Side-chain changes in a nanobody against a DUF465 protein

The target was a DUF465 domain-containing protein from Gammaproteobacteria.

Target sequence: MLSTEQSEAFMLGEDHSLLKEFPEYKDTIAKLINVDDAFAKDTKHYNTLDKEIRELELQDSPIGDESMHQLKHDRAELKNALHHRLIAGN

Starting nanobody, numbered sequentially along the chain: EVQLLESGGGLVQPGGSLRLSCAASGFIDELPRMYWVRQAPGKGPEWVSTISLFNGNTSYADSVKGRFTISRDNSKNTLYLQMNSLRAEDTAVYYCAKKPHFRGQLDPEYRGQGTLVTVSS

In silico complex, binder last:
Amino acid sequence: MLSTEQSEAFMLGEDHSLLKEFPEYKDTIAKLINVDDAFAKDTKHYNTLDKEIRELELQDSPIGDESMHQLKHDRAELKNALHHRLIAGN
Amino acid sequence: EVQLLESGGGLVQPGGSLRLSCAASGFIDELPRMYWVRQAPGKGPEWVSTISLFNGNTSYADSVKGRFTISRDNSKNTLYLQMNSLRAEDTAVYYCAKKPHFRGQLDPEYRGQGTLVTVSS
Repeated sequence: MLSTEQSEAFMLGEDHSLLKEFPEYKDTIAKLINVDDAFAKDTKHYNTLDKEIRELELQDSPIGDESMHQLKHDRAELKNALHHRLIAGN
Repeated sequence: EVQLLESGGGLVQPGGSLRLSCAASGFIDELPRMYWVRQAPGKGPEWVSTISLFNGNTSYADSVKGRFTISRDNSKNTLYLQMNSLRAEDTAVYYCAKKPHFRGQLDPEYRGQGTLVTVSS
């Protein structure tokens, strides 16, 4: 998929984390972002949360294991909710 | 760009309480989380507390659990830290922040100017 430029910057903060997770829903994601404000907002939150988790994993100043586990749980819940909306909008 | 301004610090005796405020200017919907971080004189930054702007979940460093409470007021775009049972070791400059640290430093881009809390007899 991403074969030509695999850099620290890509791993740190691509703003298309949802598309990367669900590439088979590319057209549905594009449609829902344009017509469903709640979907667009939640997609932005998911992408931002994923970026924050990746940045924290690279830092030497941990926020504690329990806090990090809660972040990852929040990402998983949001991913699941977005996935259900992609299935419904297909 | 979100800009942050901390207030509410001061001098208190051990066992006392303070409530810190963090006023955010700008649109915070894009931020997933907000943090309180403190820095004691001559020490590195220490993460204190986190609140999720997505679901409201909170977390705390072990050193402050049961004594400090993070909260927010969306209608005023304001973050709070209620500090109870203060101890001398809580003396520090307290920052609200978009990120807890960056490479072991508390980058001014991600924080306000801070508010000083001094706990002393």

All structures and outcomes here were computed predictions, and none was checked by experiment.

The first candidate changed serine 59 to proline in CDR2, where the serine lay against target Ser67 and hydrogen bonded to it. Carrying proline, the binder was predicted to attach less firmly, so the starting design remained the incumbent. No reliable bound arrangement emerged. Proline lacks the hydroxyl and constrains the backbone, and either could have hurt.

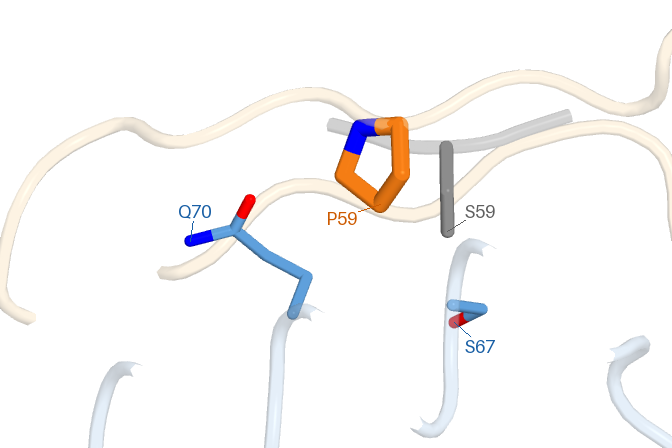
Serine 59 to proline, with the old side chain in gray, the new one in orange, and target Ser67 and Gln70 in blue. Only one of the repeated predictions is pictured each time, with dashes for its possible hydrogen bonds; the text counts only contacts that most of the models share.

Next came phenylalanine 54 to methionine in CDR2, with lysine 98 to arginine in CDR3. The phenylalanine had rested on target Leu78, while the lysine grazed target Glu52. The pair left predicted affinity about unchanged and was not kept. Met54 leaned on target His45 instead, and Arg98 had no lasting partner, so one nonpolar contact may simply have replaced another.

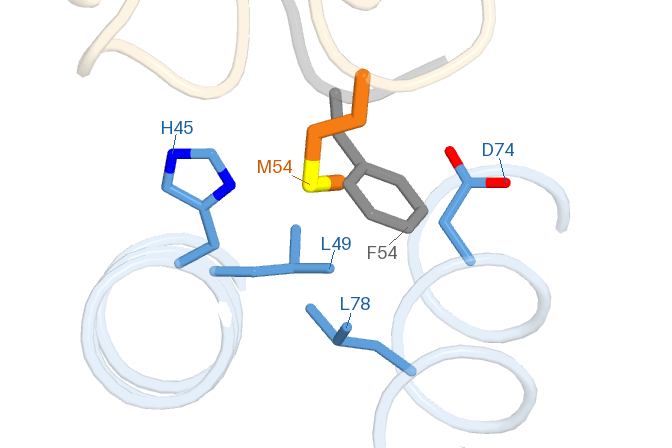
Phenylalanine 54 to methionine, with target His45, Leu49, Asp74 and Leu78.

Arginine 33 to tyrosine altered a CDR1 residue that touched target Glu52 and Leu71 and formed a salt bridge with Asp74. For this variant, the computed strength of binding grew, and it became the incumbent. Tyr33 contacted target Leu49, Leu71 and Asp74, hydrogen bonding to the last. Elsewhere, binder Tyr35 reached target Ile63, binder Phe102 met target Gln59, and binder Thr50 hydrogen bonded to target Ser67. Despite the nearby acids, this leucine-lined patch apparently preferred an uncharged partner.

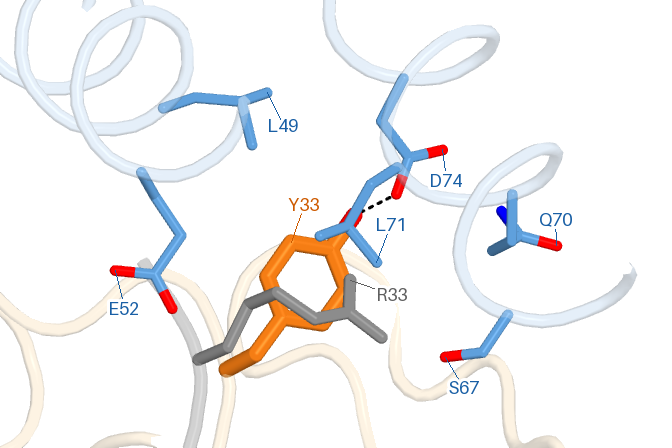
Arginine 33 to tyrosine, with target Leu49, Glu52, Leu71 and Asp74 among the residues drawn.

Phenylalanine 54 to tyrosine was then paired with proline 100 to leucine in CDR3. In the incumbent, the phenylalanine touched target His45, and the proline sat against target Leu56, Pro62 and Ile63. Grafting both onto the incumbent loosened its modelled grip. Tyr54 reached target His45 and Leu78, but Leu100 only skimmed Glu52, Leu56 and Ile63, and the contacts of neighboring binder His101 and Phe102 shifted. Losing the proline may have unsettled CDR3, though neither mutation was isolated.

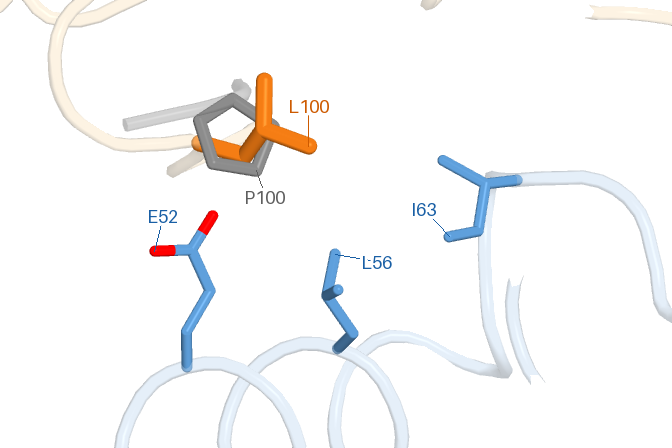
Proline 100 to leucine, with the old binder overlaid on the new pose beside target Glu52, Leu56 and Ile63.

Asparagine 57 to methionine changed a CDR2 residue lying against target Gln70. In the modelled complex, this variant bound about as favorably as the incumbent, which stayed. Methionine touched the same glutamine, so its longer, greasier side chain seemed to add little.

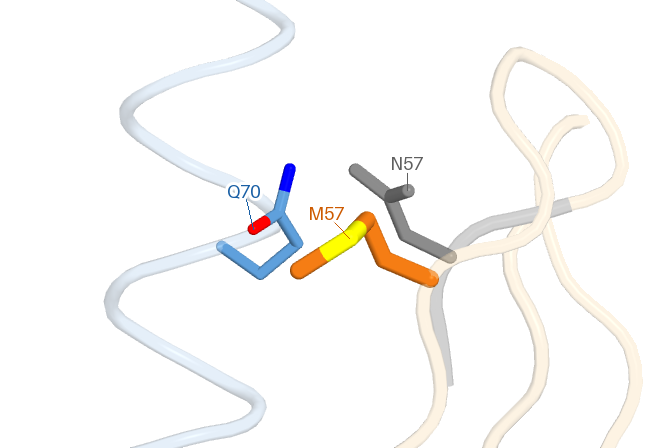
Asparagine 57 to methionine, with target Gln70.

Another candidate combined tyrosine 33 to methionine with phenylalanine 54 to serine. The tyrosine had engaged target Leu49, Leu71 and Asp74, and the phenylalanine target His45. With these mutations, the binder was expected to hold on less firmly. Met33 retained only target Leu71, Ser54 hardly reached His45, and binder Thr50 lost its hydrogen bond to target Ser67. Removing both rings probably left the helical surface less well covered, but the blame could not be divided.

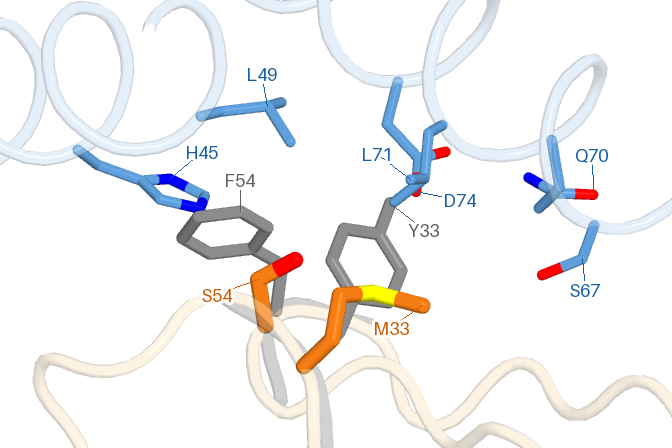
Tyrosine 33 to methionine and phenylalanine 54 to serine, with target residues including His45, Leu49, Leu71 and Asp74.

Tyrosine 33 to asparagine was tried alone, replacing the ring that touched target Leu49 and Leu71 and hydrogen bonded to Asp74. This mutation raised predicted affinity and was carried forward. Asn33 itself touched only target Leu71, and binder Phe54 left target His45. However, binder Ser52 now hydrogen bonded to target Asp74, binder Tyr35 settled against target Glu52, and binder Asp29 gained a backbone hydrogen bond to target His45. A smaller residue may have let its neighbors seat better.

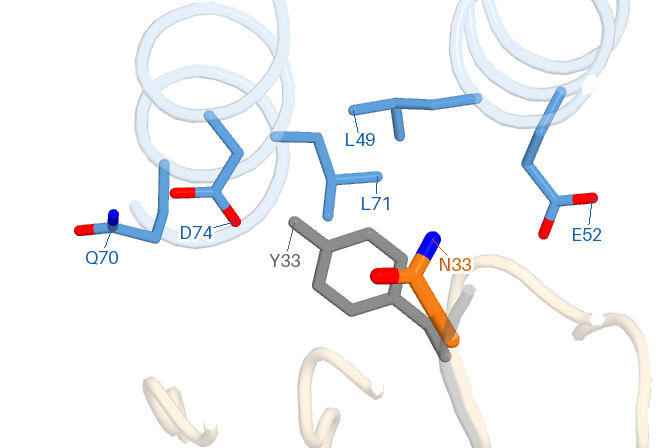
Tyrosine 33 to asparagine, with target Leu49, Glu52, Gln70, Leu71 and Asp74.

Phenylalanine 102 to tyrosine added a hydroxyl to a CDR3 ring resting on target Gln59. Predicted binding strength persisted at about the same level, and the incumbent stayed. Tyr102 kept that contact, suggesting the hydroxyl had little to offer. The hydrogen bonds from binder Asp29 and Ser52 disappeared without evident cost.

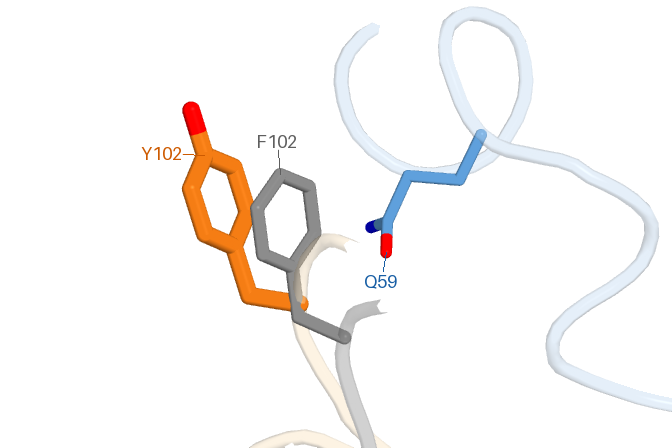
Phenylalanine 102 to tyrosine, with target Gln59.

Asparagine 33 to phenylalanine put a ring where the small amide had touched target Leu71. Introducing it weakened the incumbent's computed grip. Phe33 contacted target Leu49, Glu52 and Leu71, and binder Phe54 and Asn57 gained contacts too. Yet binder Pro32 came off target Leu49, binder Tyr35 stopped pressing on target Glu52, and binder Asp29 lost its hydrogen bond. The rigid ring plausibly made room for itself at its CDR1 neighbors' expense.

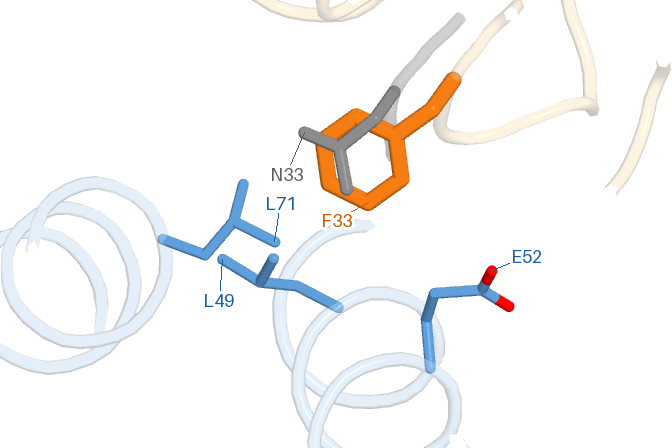
Asparagine 33 to phenylalanine, with target Leu49, Glu52 and Leu71.

Leucine 53 to valine shortened a CDR2 residue that only brushed target His45. The variant was modelled to bind about as well as the incumbent and was not adopted. Val53 made no consistent contact, as might suit a peripheral position. Binder Lys99 gained a salt bridge to target Glu52, while binder Asp29 and Ser52 lost their hydrogen bonds.

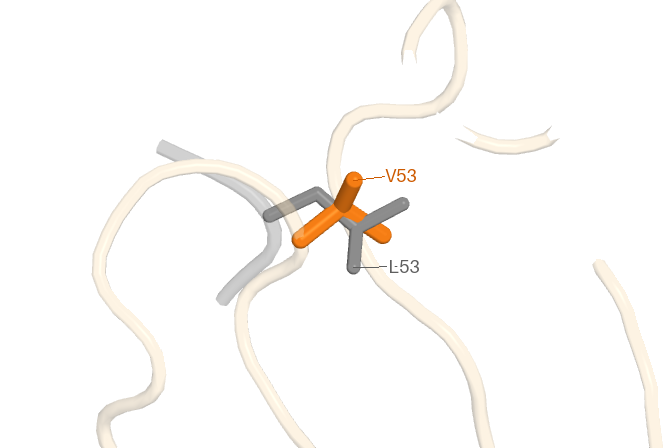
Leucine 53 to valine, with no target residue near enough to draw.

Proline 32 to leucine in CDR1 came with leucine 53 to glutamine. The proline had nestled against target Thr48, Leu49 and Glu52, whereas the leucine grazed His45. Carrying both, the binder was predicted to attach less firmly. Leu32 kept only target Thr48, Gln53 found no stable partner, and binder Asn33 traded its contact with target Leu71 for a hydrogen bond to Glu52. Since position 53 had tolerated valine, the proline was the likelier loss, though this was not isolated.

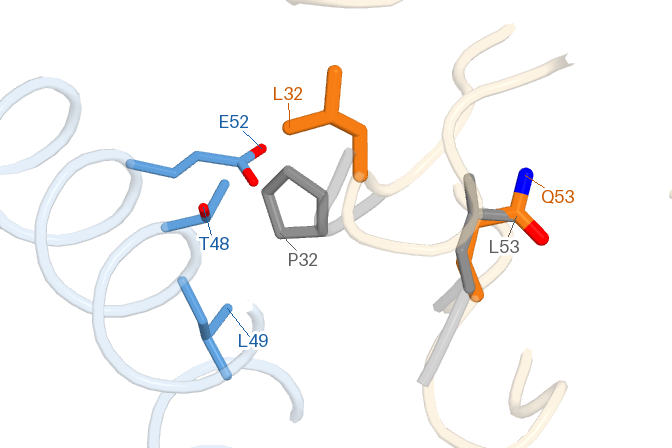
Proline 32 to leucine and leucine 53 to glutamine, with target Thr48, Leu49 and Glu52.

The next candidate joined leucine 31 to glutamine in CDR1 with phenylalanine 102 to tyrosine. The leucine had skimmed target His45, and the phenylalanine lay on target Gln59. Together they kept computed affinity roughly unchanged, and neither was retained. Both new residues made the same contacts as their predecessors, which probably explained the indifference.

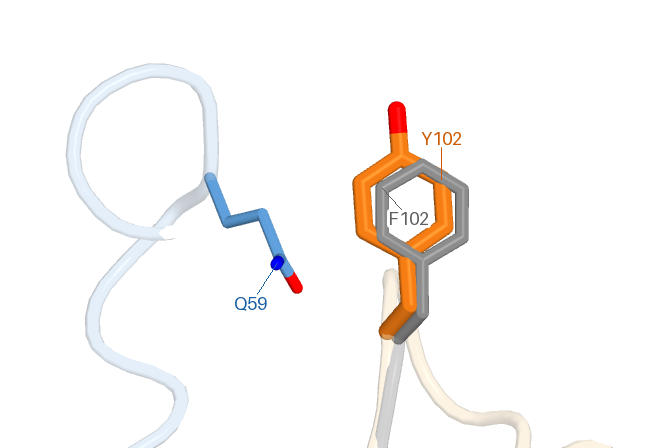
Phenylalanine 102 to tyrosine in the double mutant, with target Gln59.

Asparagine 33 to leucine was combined with serine 52 to isoleucine in CDR2. The asparagine had touched target Leu71, and the serine had hydrogen bonded to target Asp74. For this variant, predicted binding strength grew greatly, making it the incumbent. Leu33 lay against target Glu52 and Leu71, and Ile52 against target Leu71 and Asp74. Binder Phe54 gained target His45 and Leu49, while binder Asn57 took over hydrogen bonding to Asp74. The two aliphatic side chains likely buried Leu71 together while the acid kept a polar partner, although neither mutation could be credited alone.

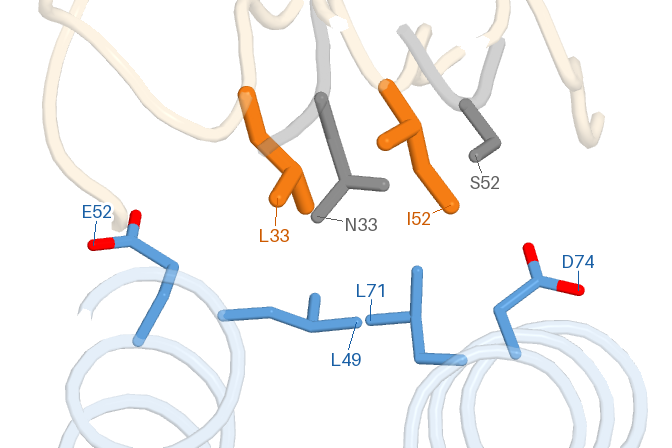
Asparagine 33 to leucine and serine 52 to isoleucine, with target Leu49, Glu52, Leu71 and Asp74.

Leucine 33 to phenylalanine followed, together with lysine 99 to aspartate in CDR3. The leucine had contacted target Glu52 and Leu71, and the lysine lightly touched Glu52 and Glu55. Grafting these onto the incumbent sharply loosened its predicted grip. The complex could not be placed with confidence, so contacts offered no explanation. An acid facing two glutamates could have been repelled, and the ring may have crowded position 33.

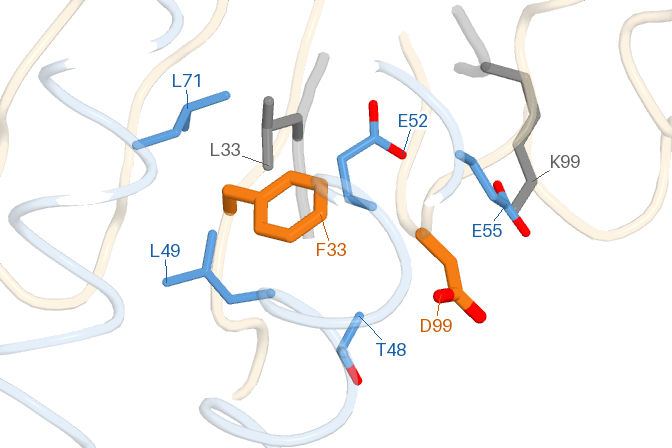
Leucine 33 to phenylalanine and lysine 99 to aspartate, with target Thr48, Leu49, Glu52, Glu55 and Leu71.

Proline 32 to lysine replaced the residue seated on target Thr48 and Glu52. In the modelled complex, the variant bound less favorably than the incumbent. Lys32 made no sustained contact, and binder Pro100 shifted from target Glu52 and Glu55 toward Pro62. A new salt bridge from binder Lys99 to target Glu55 apparently could not replace the compact proline's fit.

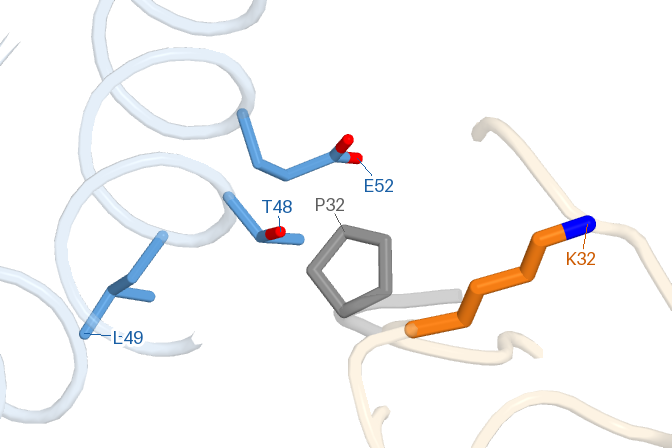
Proline 32 to lysine, with target Thr48, Leu49 and Glu52.

Proline 100 to phenylalanine changed the CDR3 residue lying along target Glu52, Glu55 and Leu56. Carrying it, the binder was expected to attach less firmly. Phe100 touched target Pro62 instead of those helix residues. As with leucine here, a larger side chain seemed unable to reproduce proline's close fit or its shaping of the loop.

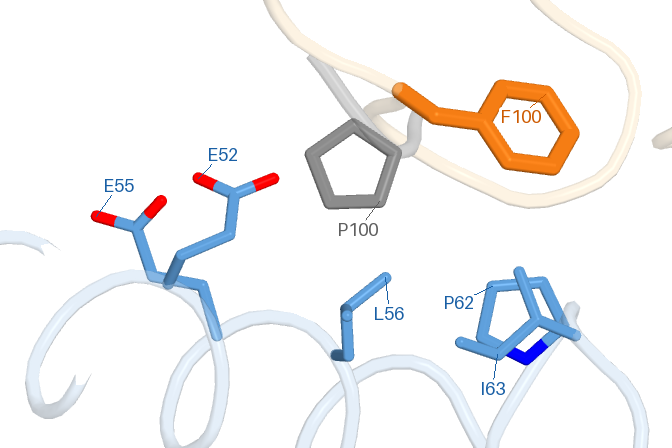
Proline 100 to phenylalanine, with target Glu52, Glu55, Leu56, Pro62 and Ile63.

The best design overall differed from the start by arginine 33 to leucine and serine 52 to isoleucine. It was predicted to bind far better than the start, with moderate confidence in its interface.

Final sequence: EVQLLESGGGLVQPGGSLRLSCAASGFIDELPLMYWVRQAPGKGPEWVSTIILFNGNTSYADSVKGRFTISRDNSKNTLYLQMNSLRAEDTAVYYCAKKPHFRGQLDPEYRGQGTLVTVSS

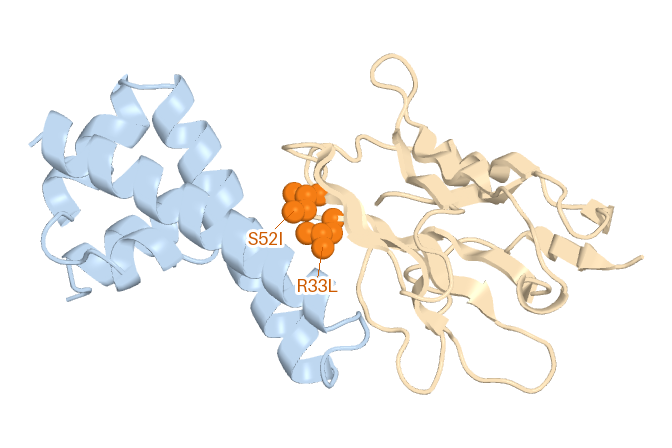
The whole final complex, with the target pale blue, the binder pale orange, and the changed side chains Leu33 and Ile52 as orange spheres.

Taken together, the predictions favored medium-sized aliphatic side chains at binder positions 33 and 52 around target Leu71, with binder Phe54 covering target His45, Leu49 and Leu78. They also favored prolines at 32 and 100, close against the target helix. In the final model, framework Trp47 lay on target Ile63, Gly64 and Ser67. Binder Tyr35, Asn57, Ser59 and His101 hydrogen bonded to target Glu52, Asp74, Ser67 and Glu55, respectively, and binder Lys65 and Arg103 formed salt bridges with target Glu66 and Asp60, though most of these supporting positions were never varied.

The predictions disfavored arginine or phenylalanine at binder position 33, proline at 59, and larger replacements for the prolines at 32 and 100. On the weaker evidence of paired mutations, they also argued against serine at 54 and against an acid at 99, beside the target's glutamates.